The target is a DUF4180 domain-containing protein, possibly a single domain of it, and the binder is a nanobody.

Target sequence: MPDVVRTRHGATVLMCAEDGPPITDEQSAVDLIGTLWGQDVRWLVLPVARLSEDFLVLRTRVAGAVVQKFQQYGFAVAVVGDITEQVAASTALRDFVYESNRGRQLWFVADEAELDARLSAAA

Starting nanobody: QLQLVESGGGLVQAGGSLRLSCTASGSNIPAGWFRQGPGKEREFVAVILGDKVYTYYVDSVKGRFTISRDNAKNTLYLQMNSLKSEDTAVYYCAASRGMTGSTIYWGKGTRVTVSS

The two are predicted to dock like this:
């Protein structure tokens, strides 16, 4: 399935498909946003399946590198999916998710209903 | 204000090469190329991002076209190899201050004609 640009709750978002190229590094982040030049997309909605396992393992620094690249070019990120096991296994990830969700640049949400609630509140 | 001046277009046989240049008065901002073929809408070709060499290309030109930037000369390049008749278009240099929520500034365009 292709990635699709949608308007949700007044925000223009890129809804990324689960079966697209994995986002593993700065280059794969650039490959995703290169398709968006000239479009007014604010949020990149990434299903957990689209991310490498290393993304959620903070000591690899994959999440930092990828998210920083998106932020450098003006994009916010929402990761959608169940990460309960990963959070339970890592205090560092738990704290990172908690602090990220208090901001407006990176969200971890369980499903699209939670995504929509946050987009609506941020509008 | 961004000012974009293209050069390097011309007539070339299929399989040939051309190098397009674009002088810009801006710094390390997103910059790239679009093209408009006969009877077609303007389409994205390539972009180079930031002060590092991060590039992205439309699939139809991958492996044949190379975008580059010489910051010392404030010049953006598009090296076009293995040209096909489908590459015939007016090529526009473009730049913006960001990838989202920013105005794209356009050059006047340079014509590339690929003959069989």
């Amino acid at each position: 399935m292709p990635d699709v640009v949608r308007t949700r709750h007044g925000a223009t978002v890129l809804m990324c498909a689960e079966d697209g190229p994995p986002i593993t590094d700065e280059q794969s982040a650039v490959d995703l946003i290169g398709t968006l030049w000239g479009q007014d997309v604010r949020w990149l909605v990434l299903p957990v399946a689209r991310l490498s396992e290393d993304f959620l393992v903070l000591r690899t620094r994959v999440a930092g590198a990828v998210v920083q690249k998106f932020q450098q070019y003006g994009f916010a990120v929402a990761v959608v999916g169940d990460i309960t096991e990963q959070v339970a296994a890592s205090t560092a990830l738990r704290d990172f998710v908690y602090e990220s969700n208090r901001g407006r640049q990176l969200w971890f949400v369980a499903d699209e209903a939670e995504l929509d609630a946050r987009l609506s509140a941020a509008a | 204000q961004l000012q974009l001046v293209e050069s390097g277009g011309g007539l070339v046989q299929a399989g040939g090469s051309l190098r397009l240049s674009c002088t810009a008065s801006g710094s390390n901002i997103p910059a790239g190329w679009f093209r408009q073929g006969p009877g077609k809408e303007r389409e994205f070709v390539a972009v180079i991002l930031g002060d590092k060499v991060y590039t992205y290309y439309v699939d139809s030109v991958k492996g044949r076209f190379t975008i580059s930037r010489d910051n010392a000369k404030n010049t953006l390049y598009l090296q076009m190899n293995s040209l096909k008749s489908e590459d015939t278009a007016v090529y526009y240099c473009a730049a913006s201050r960001g990838m989202t929520g920013s105005t794209i500034y356009w050059g006047k365009g340079t014509r590339v004609t690929v003959s069989s």

The site spans two stretches of helix and loop, roughly target Gln27 to Arg42 and Lys69 to Phe75. Initially, the binder surrounds target Trp37 with Pro30, Phe34, Phe44, Val47, Ala94, Ser96, Met99 and Ile104.

All structures and binding changes here come from computation, not lab measurement. Numbering is sequential along each chain, not an antibody scheme, and residues are the binder's unless marked as the target's.

## Variant 1

Is binding expected to drop with proline 30 to valine, serine 96 to methionine and methionine 99 to isoleucine?

Prediction: Yes, sharply. All three original residues touch target Trp37, Ser96 through a hydrogen bond. The variant has no reliable placement, so disruption of that pocket is only an inference.

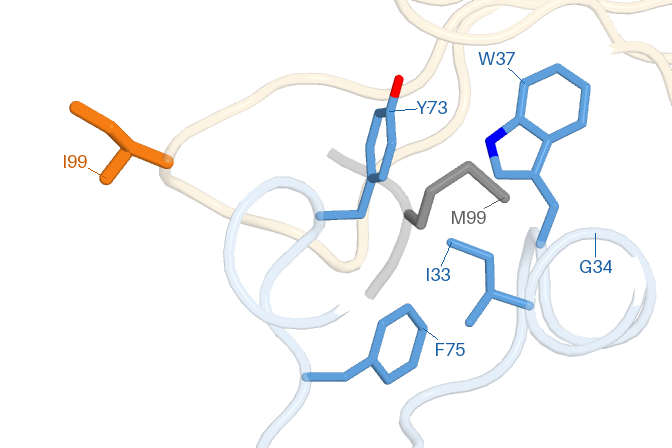
Methionine 99 to isoleucine, overlaid on the earlier pose near target Trp37 and Tyr73, with the old side chain gray, the new orange and target residues blue. The close-ups each come from a single predicted structure, whose polar contacts are dashed; the description keeps to bonds found in a majority of the models.

## Variant 2

True or false: alanine 31 to methionine with serine 102 to threonine would favor predicted binding.

Prediction: True, and this becomes the running best. The contacts don't explain why. Before and after, position 31 only grazes target Trp37 and position 102 has no lasting contact, while Gly50 loses its backbone hydrogen bond to target Tyr73.

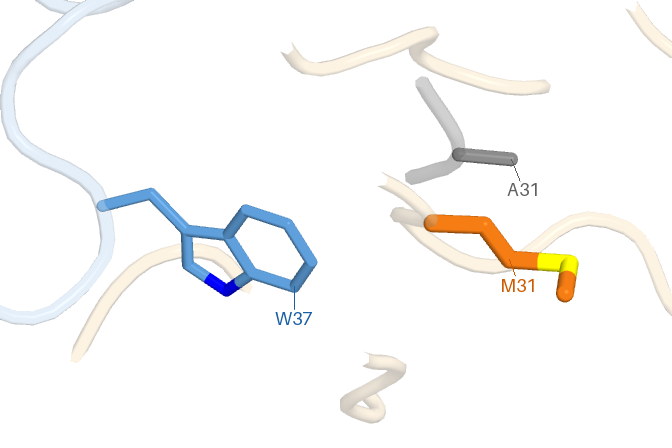
Alanine 31 to methionine beside target Trp37.

## Variant 3

Is the variant with tyrosine 54 to glutamate and threonine 100 to serine predicted to bind more strongly?

Prediction: No, more weakly. Glu54 trades packing against target Gln27 and Val30 for a salt bridge to target Lys69 and a hydrogen bond to target Tyr73. Ser100 still hydrogen-bonds to target Val41 but stops packing against it. The new polar contacts may not repay the lost packing.

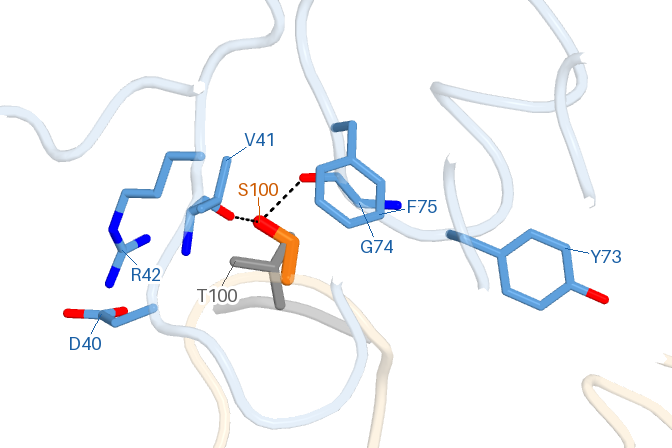
Threonine 100 to serine near target Val41, Gly74 and Phe75.

## Variant 4

Do isoleucine 29 to glycine, tyrosine 54 to serine, threonine 100 to arginine and isoleucine 104 to leucine make a better predicted binder?

Prediction: Yes, and all four carry forward. Ser54 still touches target Val30, Arg100 keeps the hydrogen bond to target Val41's backbone, and position 29 stays off the interface. Leu104 and Gly101 now reach target Gly38, the latter backbone to backbone. A closer fit to this loop may help, though no mutation is isolated.

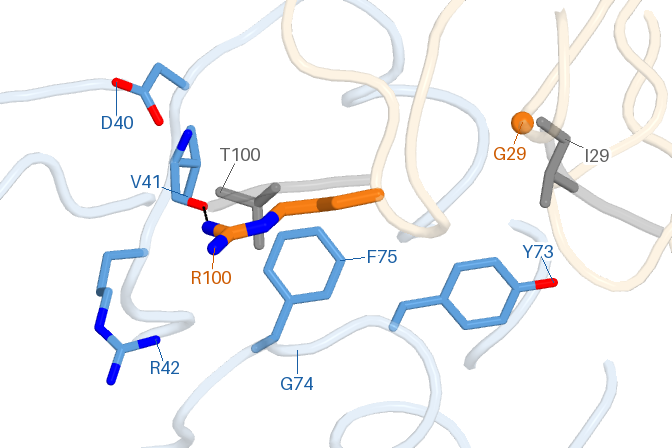
Threonine 100 to arginine and isoleucine 29 to glycine, with target Val41 and Phe75.

## Variant 5

Should I expect valine 53 to glycine and glycine 101 to serine to boost binding?

Prediction: No, expect a steep decline. Position 101 loses its backbone bond to target Gly38, although Met99 gains one. Position 53 has no steady contact either way, but glycine might loosen its loop, where Asp51 loses a hydrogen bond to target Tyr73.

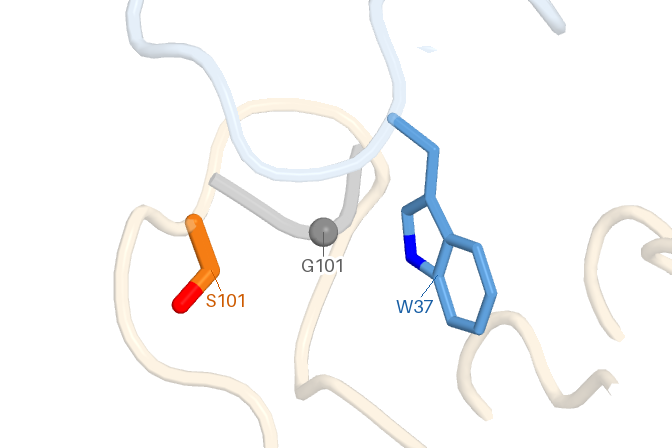
Glycine 101 to serine, with target Trp37.

## Variant 6

Does modelled binding fall with arginine 100 to leucine and leucine 104 to tyrosine?

Prediction: Yes, by a lot. Arg100 normally contacts target Val41 and Phe75, and Leu104 lies against target Trp37 and Gly38. Tyrosine may be too bulky there, but no dependable pose emerges to check.

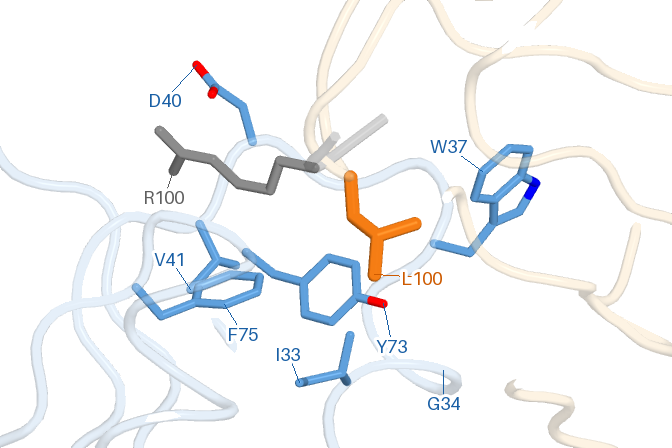
Arginine 100 to leucine, with target Trp37, Val41 and Phe75.

## Variant 7

True or false: methionine 31 to tyrosine, glycine 50 to tryptophan and arginine 100 to asparagine would favor predicted binding.

Prediction: False; they would strongly disfavor it. Positions 31 and 100 keep their contacts, and Trp50 gains packing and a backbone hydrogen bond with target Tyr73. However, Asp51 and Ser96 lose their hydrogen bonds to target Tyr73 and Trp37, suggesting that added bulk shifts the fit.

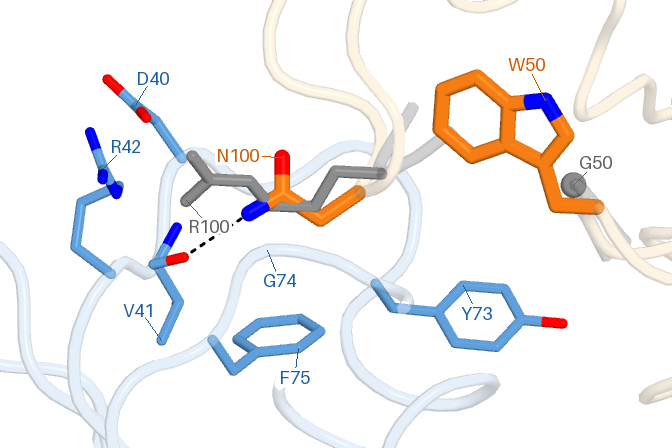
Arginine 100 to asparagine and glycine 50 to tryptophan, with target Val41 and Tyr73.

## Variant 8

Are aspartate 51 to phenylalanine, alanine 94 to glutamate, methionine 99 to leucine and arginine 100 to glutamate predicted to strengthen binding?

Prediction: No, it appears far weaker. The pose is uncertain. Plausible costs include removing Asp51's salt bridge to target Lys69 and burying a charge where Ala94 meets target Trp37.

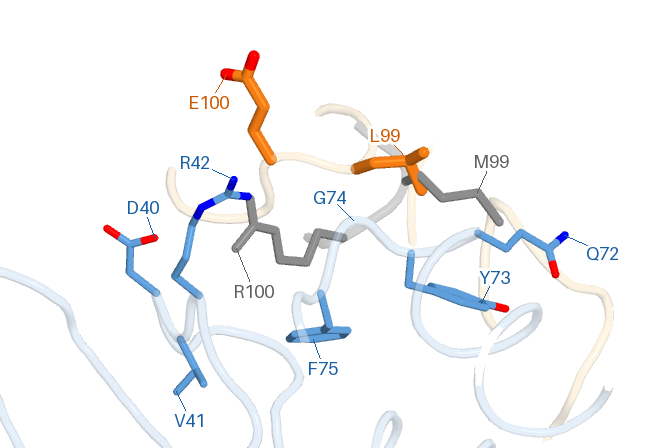
Arginine 100 to glutamate and methionine 99 to leucine, overlaid on the earlier pose near target Asp40 and Tyr73.

## Variant 9

Should I expect a boost from tyrosine 56 to threonine, serine 96 to methionine, methionine 99 to valine and glycine 101 to glutamine?

Prediction: No, expect a large decline. Tyr56 covers target Asp31, Gly34 and Thr35, whereas threonine reaches only the first. Met96 loses the hydrogen bond to target Trp37, Val99 leaves target Gln72, and Gln101 releases target Gly38. These losses probably add up.

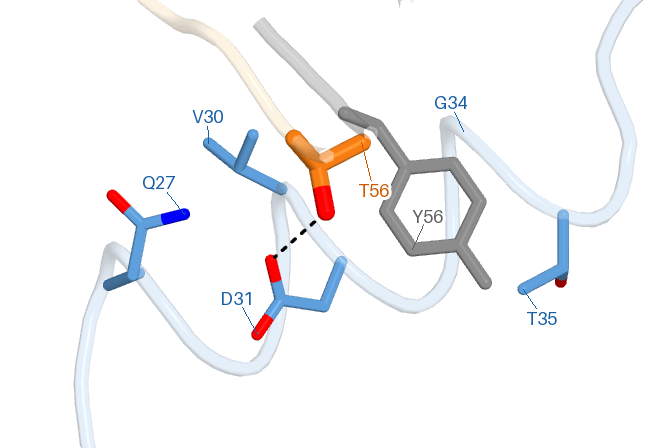
Tyrosine 56 to threonine near target Asp31, Gly34 and Thr35.

## Variant 10

Does computed binding go down with aspartate 51 to leucine, tyrosine 56 to asparagine and methionine 99 to valine?

Prediction: Yes, steeply. No trustworthy pose results, but leucine cannot replace the salt bridge to target Lys69, and asparagine likely covers less of the target helix than tyrosine's ring.

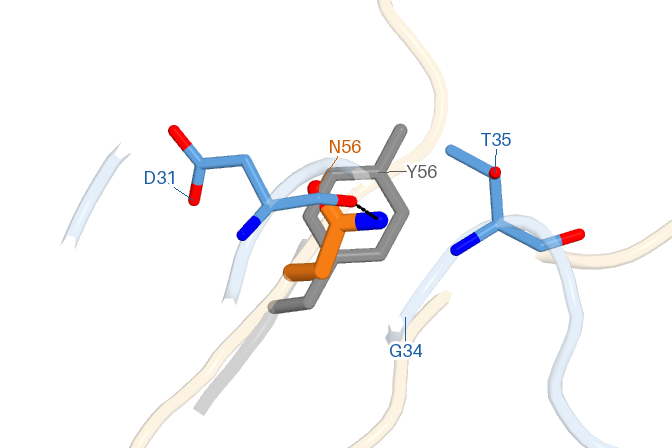
Tyrosine 56 to asparagine, with target Asp31, Gly34 and Thr35.

## Variant 11

True or false: proline 30 to tyrosine, serine 54 to threonine and tyrosine 56 to arginine would favor predicted binding.

Prediction: False; they would heavily disfavor it. The original residues touch target Trp37 and the preceding helix. Their replacements cannot be placed reliably, though Tyr30 might crowd the pocket and Arg56 lacks an aromatic face for the helix.

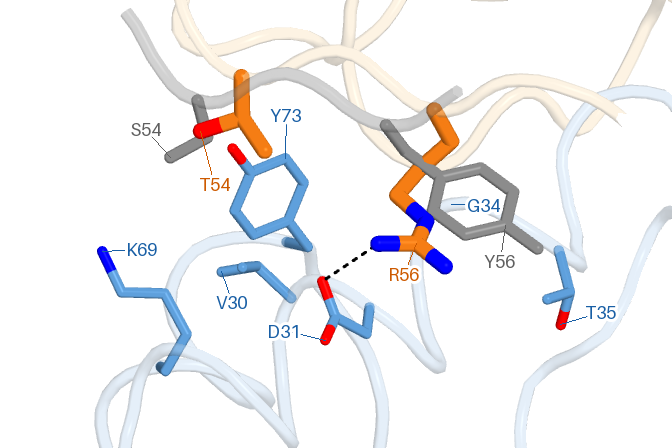
Tyrosine 56 to arginine and serine 54 to threonine, with target Val30 and Asp31.

## Variant 12

Is the variant with glycine 50 to aspartate, methionine 99 to isoleucine and glycine 101 to serine predicted to bind more strongly?

Prediction: Yes, and it becomes the running best. Asp50 rests against target Tyr73, which glycine only brushes. Where Met99 touches target Gln72 and Tyr73, Ile99 nestles among target Ile33, Trp37, Tyr73 and Phe75, a natural home for a hydrophobic side chain. It also takes over position 101's backbone bond to target Gly38. Ile99 and Ser101 each appear in an earlier losing variant, so context seems to matter.

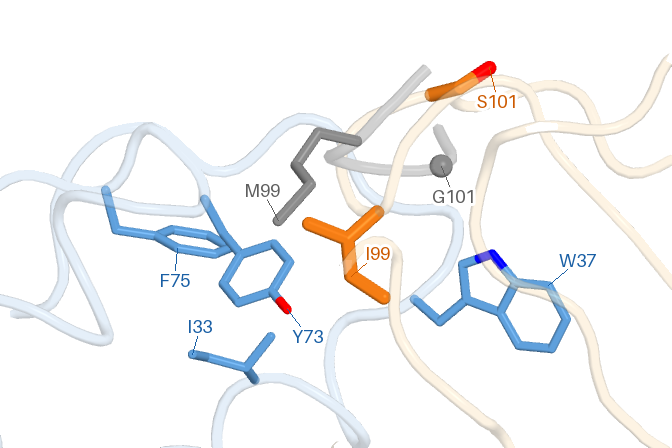
Methionine 99 to isoleucine and glycine 101 to serine near target Ile33, Trp37, Tyr73 and Phe75, with the old binder overlaid on the new pose.

## Variant 13

Do serine 101 to threonine and leucine 104 to phenylalanine make a better predicted binder?

Prediction: No, a worse one. Thr101 gains a backbone hydrogen bond with target Gln39, and Phe104 touches target Gly38 as well as Trp37. These added contacts leave the decline unexplained.

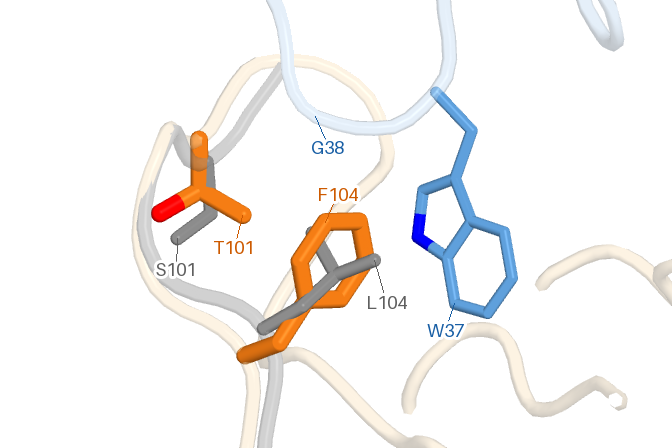
Leucine 104 to phenylalanine and serine 101 to threonine near target Trp37 and Gly38.

## Variant 14

Should I expect leucine 49 to tyrosine, aspartate 50 to leucine and threonine 55 to alanine to boost binding?

Prediction: No, expect a severe drop. Leu49 and Asp50 sit against target Tyr73, and Thr55's backbone bonds to target Gln27. Crowding at that tyrosine is possible, but the new arrangement is unresolved.

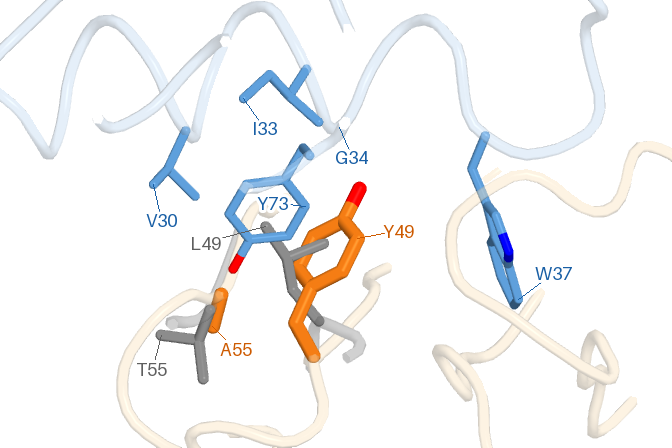
Leucine 49 to tyrosine and threonine 55 to alanine, with target Val30 and Tyr73.

## Variant 15

Does predicted binding decrease with proline 30 to tyrosine, aspartate 50 to threonine and alanine 94 to phenylalanine?

Prediction: Yes, greatly. Asp50 touches target Tyr73, while Pro30 and Ala94 flank target Trp37. No convincing pose forms, perhaps because two new rings fill the space the tryptophan needs.

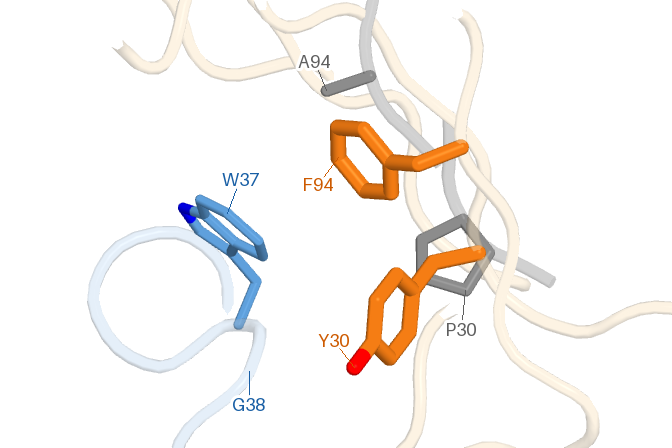
Proline 30 to tyrosine and alanine 94 to phenylalanine, with target Trp37 and Gly38.

## Variant 16

True or false: leucine 49 to phenylalanine, serine 54 to tyrosine and arginine 97 to leucine would favor predicted binding.

Prediction: False; they would strongly disfavor it. Both rings broaden contact around target Val30, while position 97 stays off the interface. Yet Asp50 leaves target Tyr73, Asp51 loses its salt bridge, and Thr55 releases target Gln27, which may outweigh the extra packing.

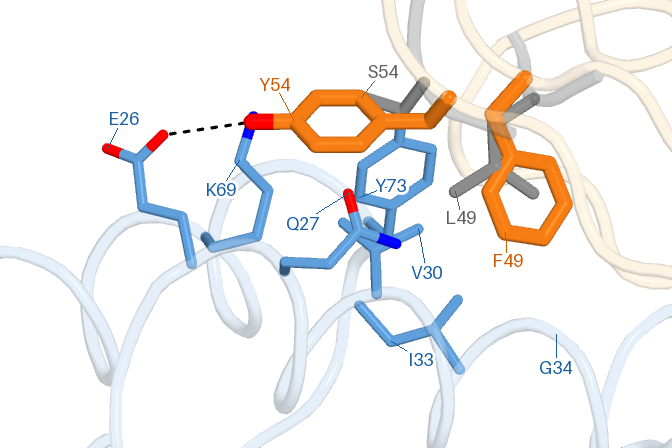
Leucine 49 to phenylalanine and serine 54 to tyrosine near target Glu26, Val30 and Tyr73.

## What the target wants

Variant 12 is the overall best, carrying the mutations of variants 2 and 4 too. It has a confidently modelled interface and is predicted to bind far better than the start.

Final sequence: QLQLVESGGGLVQAGGSLRLSCTASGSNGPMGWFRQGPGKEREFVAVILDDKVSTYYVDSVKGRFTISRDNAKNTLYLQMNSLKSEDTAVYYCAASRGIRSTTLYWGKGTRVTVSS

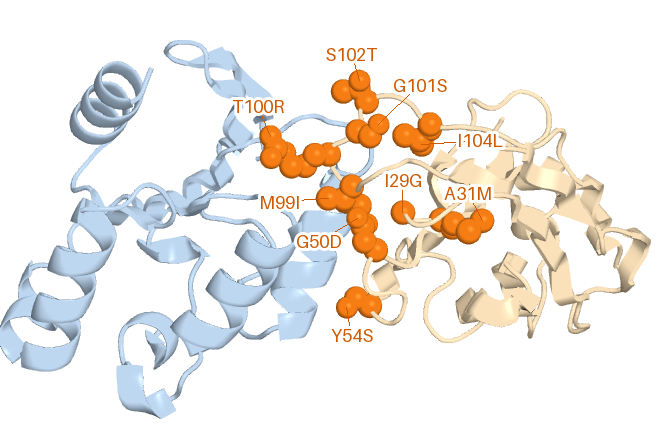
The final complex, target pale blue and binder pale orange, with mutated side chains as orange spheres.

The predictions favor a largely hydrophobic pocket for target Trp37: Phe34, Phe44, Val47 and Leu104 as walls, compact Pro30 and Ala94, and a hydrogen bond from Ser96. Branched, hydrophobic Ile99 links this pocket to target Tyr73 and Phe75.

Around it, they favor Leu49 and Asp50 against target Tyr73, an acidic residue at 51 for target Lys69, and aromatic Tyr56 along the helix. Arg100 hydrogen-bonds to the target's loop backbone and pairs with target Asp40, despite the like charge of nearby target Arg42.

They disfavor combinations that put bulk or charge into the pocket, add rings at 49 or 50, or replace Asp51 or Tyr56. Every variant changes several residues, so these preferences are inferences, and extra contacts alone do not ensure better predicted binding.